# Side-chain replacements in a minibinder against a GyrI-like protein

The target is a GyrI-like domain-containing protein from Alphaproteobacteria.

Target sequence: MQIKDIPAMWVLAVRRRLRIPDIAPATAELSPLIERQIEEAGMEAAGPWLFISRGLPGDASTAFDWEICRPVVRPQDYRGAVALGRLPPVTVASREHEGALSTLFSEGYAPLIREVEASGRALSGESREVYHAWNGPEAATNRVEIQFCLRR

Starting binder sequence: MKIKITIDGKTEEVDLDSGFELDEPLDIDDLEDFTVEFFKDEDGDPFFEVSFKAKGKTYEFVFPGPEDENDPFYVHDIFNFLLLIFRRRRRR

Predicted starting complex, target first:
């Protein structure tokens, strides 16, 4: 587990209140929309895809706050349809996992959950996934970072 | 989204749009023998199979997979589902 201070960043983002089964269709709709907007506006991506979940519930049909973000270089004059926003700085408990999908939960998520619990740190209820590299579910070269946001 | 759930050998199909919650909450400390596998069926349709043991029960969940396996966004929903299944509980 690494405690990290994430600086504020500019993102093109879409926020939705959705349920677990809505995630896949939402990402299929929104990721190409964001990519097209970056291209059409002549922007430059400044980082990997970032997914944010806030207040994940105990039931799969209960909605929660969700956000798909692509970090961008600070624009001068942006007037596109996809919202430009600034994510505030945040401190996270973080673990980066390199490996295939088969080990990401058991070696990424589960150890991070245990380490945070043992640390006694208070969570904000915001979790993030950062897709540094993705080459298919069986690729040993995948790099996904899990971040649990901490309370101030 | 329709998934297949097998608990101790009893399989049922569940529509997540209609809601889903385990009868018993799971604690990450009870997790054993966890695997996630990607596979394609006879017709070439992609799936993810999540399986594990917890408190003497065997759990298996089969999710539809993405048409493009290089698209990372479909793994994101599986992990949010797993976080829902293994959410931290307050003790009282």
């Amino acid at each position: 587990m690494q405690i990290k201070d994430i600086p504020a960043m500019w993102v093109l983002a879409v926020r939705r209140r959705l349920r677990i089964p809505d995630i896949a269709p939402a990402t299929a709709e929104l990721s190409p929309l964001i990519e097209r907007q970056i291209e059409e506006a002549g922007m430059e991506a400044a980082g990997p895809w970032l997914f944010i979940s806030r207040g994940l519930p105990g039931d799969a049909s209960t909605a929660f706050d969700w956000e798909i973000c692509r970090p961008v270089v600070r624009p001068q004059d942006y007037r596109g349809a996809v919202a430009l926003g600034r994510l505030p700085p945040v401190t996270v408990a973080s673990r980066e996992h390199e490996g295939a999908l088969s080990t990401l939960f058991s070696e990424g998520y589960a150890p991070l959950i245990r380490e945070v619990e043992a640390s006694g740190r208070a969570l904000s209820g915001e979790s993030r996934e950062v897709y540094h590299a993705w080459n298919g579910p069986e690729a040993a070269t995948n790099r996904v970072e899990i971040q649990f946001c901490l309370r101030r | 989204m329709k998934i297949k759930i097998t608990i101790d050998g009893k399989t049922e199909e569940v529509d997540l749009d209609s809601g889903f919650e385990l009868d018993e909450p799971l604690d990450i400390d009870d997790l054993e023998d966890f695997t996630v596998e990607f596979f394609k069926d006879e017709d070439g349709d992609p799936f993810f199979e999540v399986s594990f043991k917890a408190k003497g029960k065997t759990y298996e969940f089969v999710f539809p997979g993405p048409e493009d396996e290089n698209d990372p966004f479909y793994v994101h929903d599986i992990f949010n589902f797993l976080l829902l299944i293994f959410r931290r509980r307050r003790r009282r």

Every structure and binding outcome described here is computed rather than measured.

## The binder's helix and its flanking strand and loops

The first variant changes binder phenylalanine 38 to leucine and valine 75 to threonine, and ranks about level with the starting design, which remains the baseline. On the third strand, Leu38 keeps the contact with target Pro137. On the helix, Val75 lies against target Leu101, Tyr131 and Trp134, whereas the more polar threonine retains only Leu101, at no evident net cost.

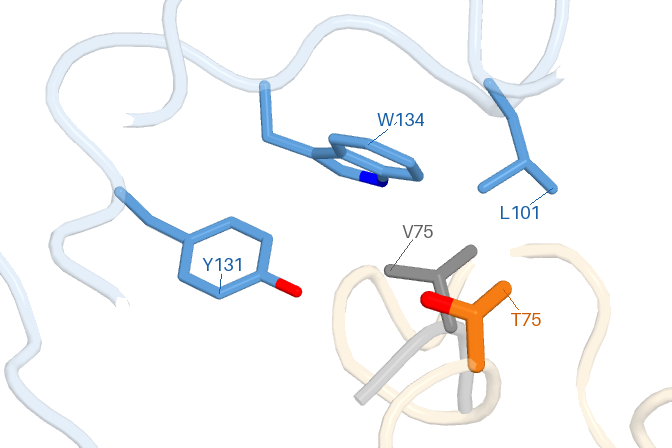
Valine 75 to threonine, with the old side chain in gray, the new one in orange, and target Leu101, Tyr131 and Trp134 in blue. Each close-up shows one of several predicted models, with close polar atoms joined by dashes; a bond that most other predictions lack is treated as absent in the text.

Changing binder phenylalanine 20 to leucine together with leucine 84 to phenylalanine is predicted to destabilize the complex greatly, and neither is kept. In the baseline, the loop residue Phe20 hydrogen-bonds through its backbone to target Asp59 and Ala60, while the helical Leu84 rests on the same target loop, from Pro57 to Ala60. The variant cannot be placed reliably on the target. A rigid ring at position 84 might crowd that loop, but the two effects cannot be separated.

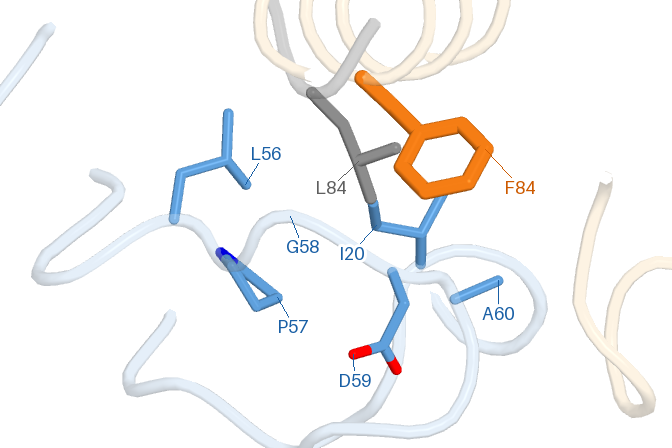
Leucine 84 to phenylalanine, beside target Ile20 and the loop from Leu56 to Ala60.

Binder phenylalanine 38 to valine leaves the ranking essentially unchanged, and the baseline stands. The smaller side chain still reaches target Pro137, suggesting that this contact does not require an aromatic ring.

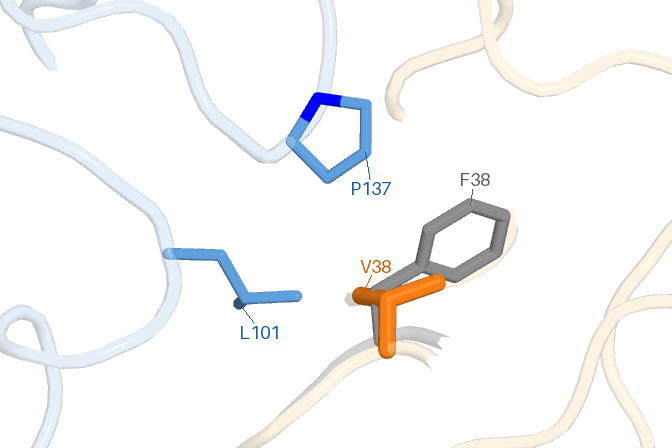
Phenylalanine 38 to valine, with target Leu101 and Pro137.

With binder isoleucine 28 to tyrosine, the design scores below the baseline and is set aside. Both loop residues contact target Phe105, Ala110 and Ile113, but tyrosine loses the backbone hydrogen bond to target Arg114. Elsewhere, hydrogen bonds to target Ser53 and Asp59 disappear as others form to Tyr131 and Trp134, so the larger ring may shift how the whole binder sits.

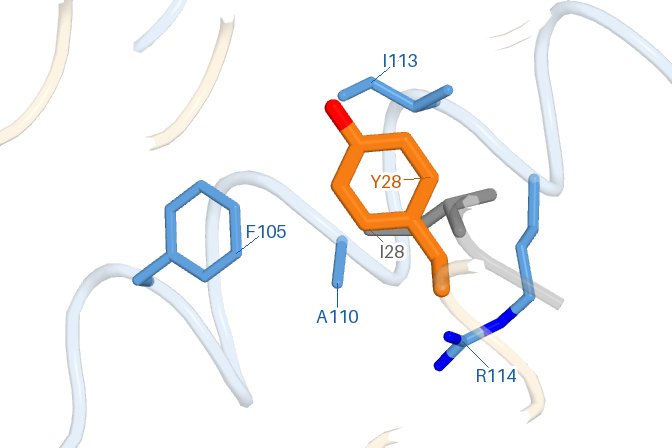
Isoleucine 28 to tyrosine, with target Phe105, Ala110, Ile113 and Arg114.

Binder glutamate 69 to histidine comes out about even and is not adopted. Glutamate touches target Pro137 from a binder loop, while histidine finds no lasting partner, which implies that this contact contributes little.

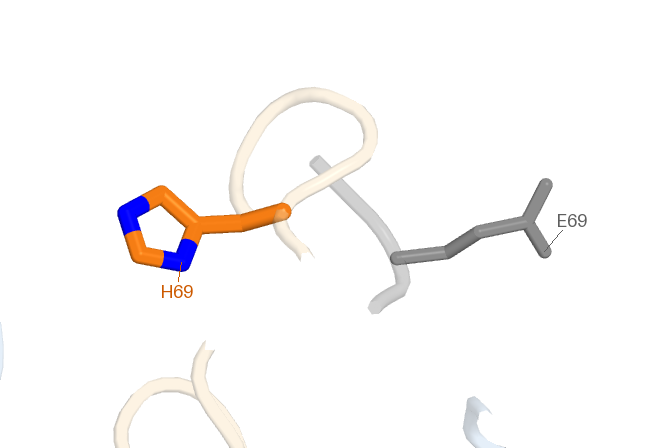
Glutamate 69 to histidine, with the old binder overlaid on the new pose and no target residue near enough to draw.

The change of binder valine 75 to isoleucine ranks alongside the baseline, so valine stays. Isoleucine keeps target Leu101 and Trp134 but loses Tyr131, which binder Phe73 now touches. The extra carbon brings no apparent advantage.

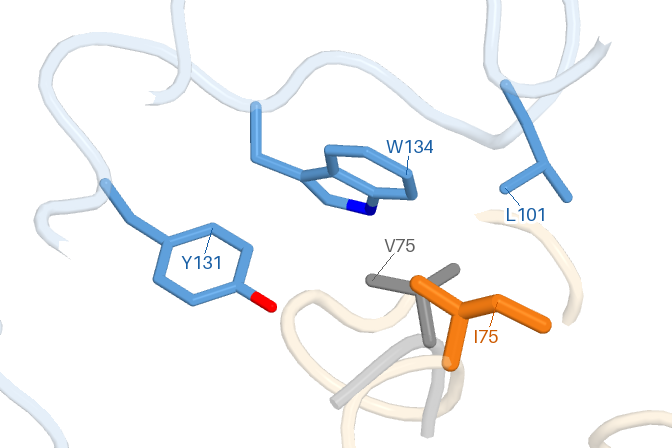
Valine 75 to isoleucine, among target Leu101, Tyr131 and Trp134.

## Around the target helix bearing Pro21 and Thr27

Binder phenylalanine 73 to glycine is predicted to stabilize the complex, and this variant becomes the baseline. The ring extends from the binder helix to target Thr27, Ser31, Trp49 and Phe51, whereas glycine only grazes Ile23, Ala24 and Thr27. Meanwhile, binder Pro72 gains contact with target Phe51, and binder Asp17 settles against target Arg19. Although glycine usually weakens a helix, removing the side chain may let the neighbouring surfaces fit more closely.

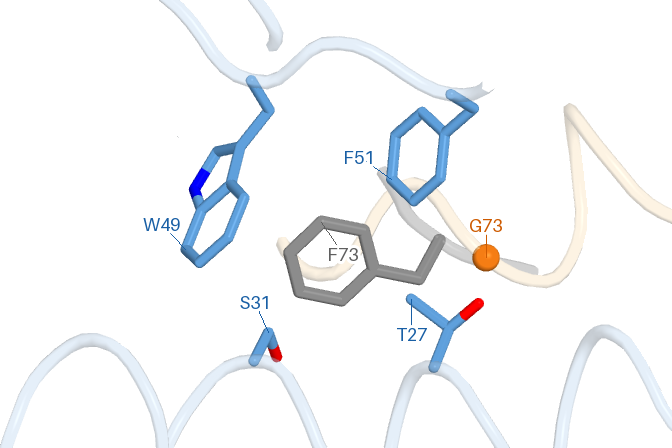
Phenylalanine 73 to glycine, with target Thr27, Ser31, Trp49 and Phe51.

The variant carrying binder leucine 16 to methionine is expected to be a weaker binder, and leucine is retained. From its loop, Leu16 spans target Pro21 and Ala60, but methionine touches only Pro21. The branched side chain seems better shaped to bridge the target's helix and loop.

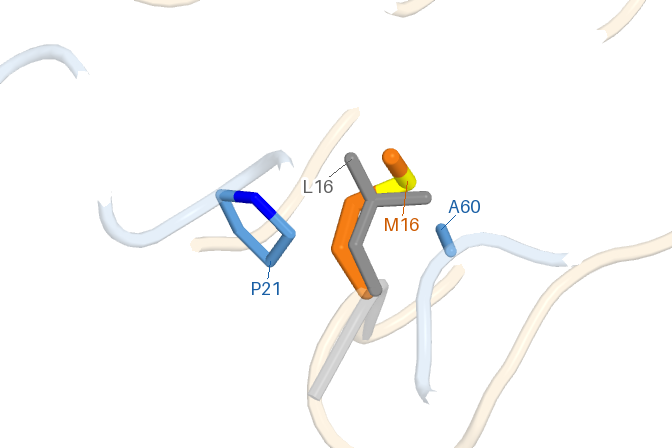
Leucine 16 to methionine, with target Pro21 and Ala60.

Binder glycine 73 to alanine ranks far lower, so glycine stays. The added methyl group meets target Thr27, and binder Asp17 loses its backbone hydrogen bond and packing with target Arg19, although new contacts form with target Ser102 and Ile20. The binder may be displaced, but simple crowding does not explain so large a penalty, since the starting design accommodates phenylalanine here.

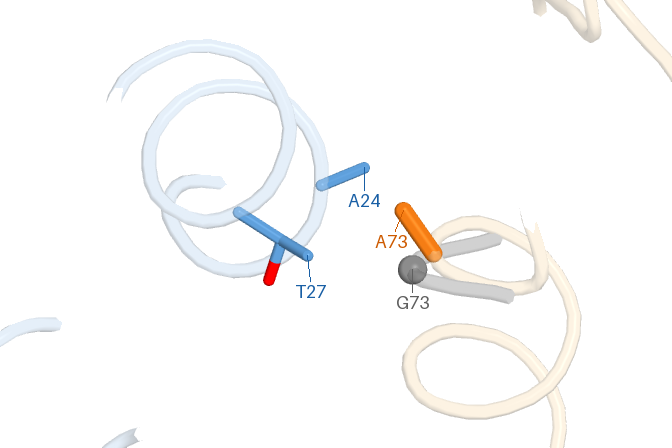
Glycine 73 to alanine, beside target Ala24 and Thr27.

## The target's Phe105 patch and surface loops

Changing binder phenylalanine 86 to aspartate puts the design far behind in the prediction, and it is discarded. Phe86, late in the helix, lies against target Phe105, whereas the aspartate variant has no dependable binding arrangement. A likely cause is the exchange of aromatic packing for a charge that is costly to strip of water beside a nonpolar ring.

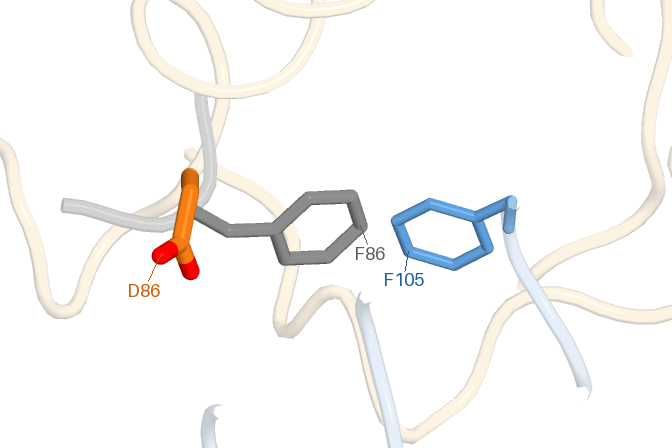
Phenylalanine 86 to aspartate, with target Phe105.

Together, binder glycine 19 to serine and phenylalanine 38 to alanine score below the baseline, and neither is carried forward. In its loop, Gly19 only brushes target Asp59 and Ser61. Serine adds a hydrogen bond to Asp59, but the backbone bond between binder Phe20 and target Ala60 is lost. On the strand, Phe38 contacts target Pro137 and Glu138, while alanine scarcely reaches Pro137. Either loss could account for the result.

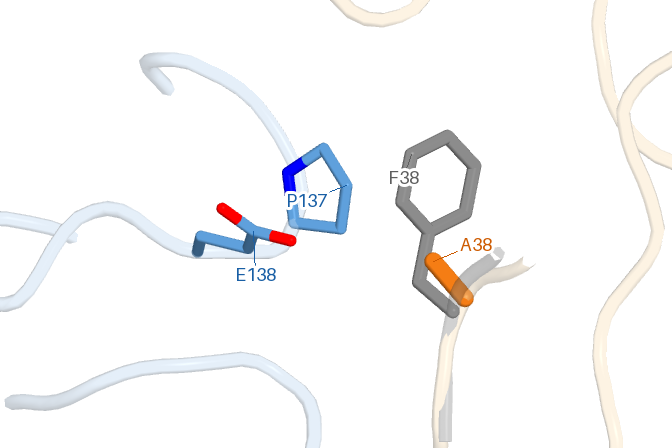
Phenylalanine 38 to alanine, with target Pro137 and Glu138.

Binder leucine 82 to methionine makes no appreciable difference to the ranking and is not kept. Both side chains reach target Phe105 from the helix, and either appears to supply adequate nonpolar cover.

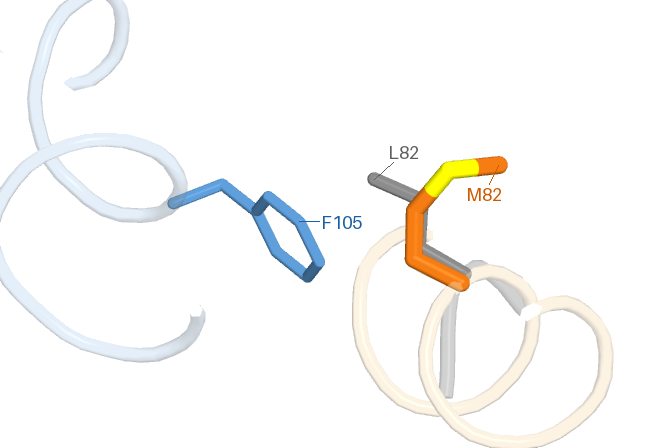
Leucine 82 to methionine, next to target Phe105.

With binder leucine 84 to methionine, the design comes out ahead in the prediction and becomes the baseline. Methionine keeps target Ile20, Gly58, Asp59 and Ala60 while giving up Pro57. Binder Glu21 now rests against target Gly58 and Asp59, though binder Leu31 leaves target Phe105. A flexible, unbranched chain may adapt more readily to this target loop and let it meet the adjacent binder loop.

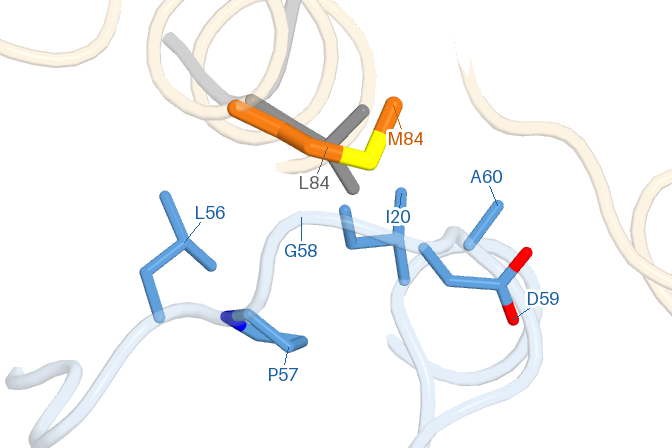
Leucine 84 to methionine, with target Ile20 and the loop from Leu56 to Ala60.

## The centre of the interface and its rim

The combination of binder valine 36 to isoleucine and aspartate 77 to methionine is expected to give a stronger binder, and both replacements enter the baseline. On the third strand, Ile36 adds target Leu101 to the Ser102 contact made by valine. On the helix, Asp77 touches target Ile23 and Ala24 and hydrogen-bonds to the Ala24 backbone. Methionine gives up that bond but extends the packing to target Ile20 and Pro21, plausibly suiting this nonpolar stretch better than a carboxylate.

Among other shifts, binder Asp29 forms a salt bridge with target Arg114, binder Leu31 returns to target Phe105, and binder Tyr74 moves from target Trp134 to Ala24. Neither replacement is tested alone, so the gain belongs to the pair.

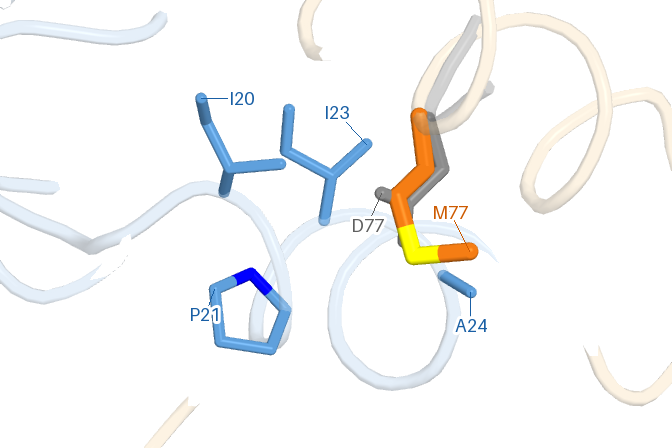
Aspartate 77 to methionine, with target Ile20, Pro21, Ile23 and Ala24.

Binder histidine 76 to arginine, paired with phenylalanine 79 to proline, is predicted to destabilize the complex severely, and the baseline is retained. His76 sits against target Ile23 and Phe51 and hydrogen-bonds to Trp66 and Glu129, whereas arginine makes only glancing contact with target Ile23 and Tyr131. Phe79 lies among target Leu101, Leu104, Phe105, Tyr109 and Glu129, of which proline keeps only Tyr109. Proline also lacks the amide hydrogen needed within a helix and may distort it, though either replacement could be responsible.

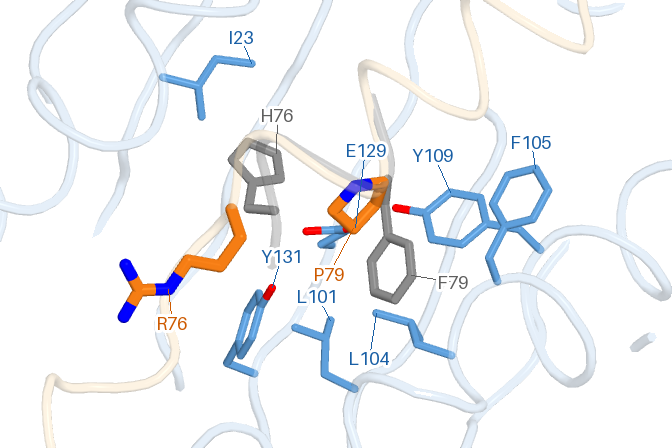
Histidine 76 to arginine and phenylalanine 79 to proline, with target Ile23, Leu101, Leu104, Phe105, Tyr109, Glu129 and Tyr131.

Binder glutamate 69 to aspartate ranks about the same as the baseline, which keeps glutamate. The shorter residue preserves the backbone hydrogen bond to target Trp134 and loses target Pro137, again suggesting that this side-chain contact is dispensable.

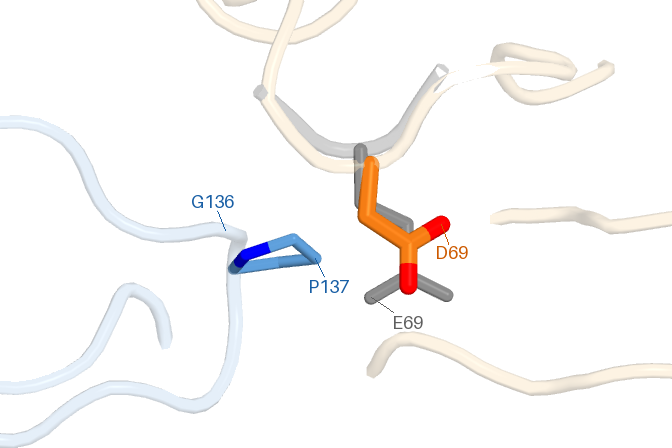
Glutamate 69 to aspartate, near target Gly136 and Pro137.

## The interface as a whole

The best design carries valine 36 to isoleucine, phenylalanine 73 to glycine, aspartate 77 to methionine and leucine 84 to methionine. It ranks far higher than the starting design, and its interface is predicted with confidence.

Final binder sequence: MKIKITIDGKTEEVDLDSGFELDEPLDIDDLEDFTIEFFKDEDGDPFFEVSFKAKGKTYEFVFPGPEDENDPGYVHMIFNFLLMIFRRRRRR

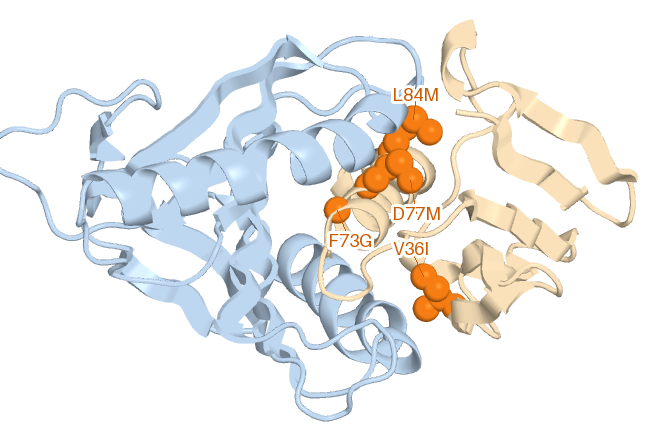
The whole final complex, with the target in pale blue, the binder in pale orange and the side chains that differ from the start as orange spheres.

The predictions favor a largely nonpolar binder helix with specific polar anchors. Binder Phe79, Leu82, Leu83 and Phe86 cover the target surface around Phe105 and Tyr109, while binder His76 hydrogen-bonds to target Trp66 and Glu129, and binder Asn80 to target Ser53. The roles of Asn80 and Leu83 rest on contacts alone.

Among the residues tried in the binder, the predictions prefer glycine at 73, flexible methionine at 84, and branched aliphatic side chains at loop positions 16 and 28. They also favor isoleucine at 36 and methionine at 77 as a pair. Positions 38, 69, 75 and 82 tolerate moderate changes without gain.

They disfavor even a methyl group at 73, aspartate at 86, tyrosine at 28 and methionine at 16. On evidence from pairs only, they also argue against arginine at 76 with proline at 79, leucine at 20 with phenylalanine at 84, and serine at 19 with alanine at 38.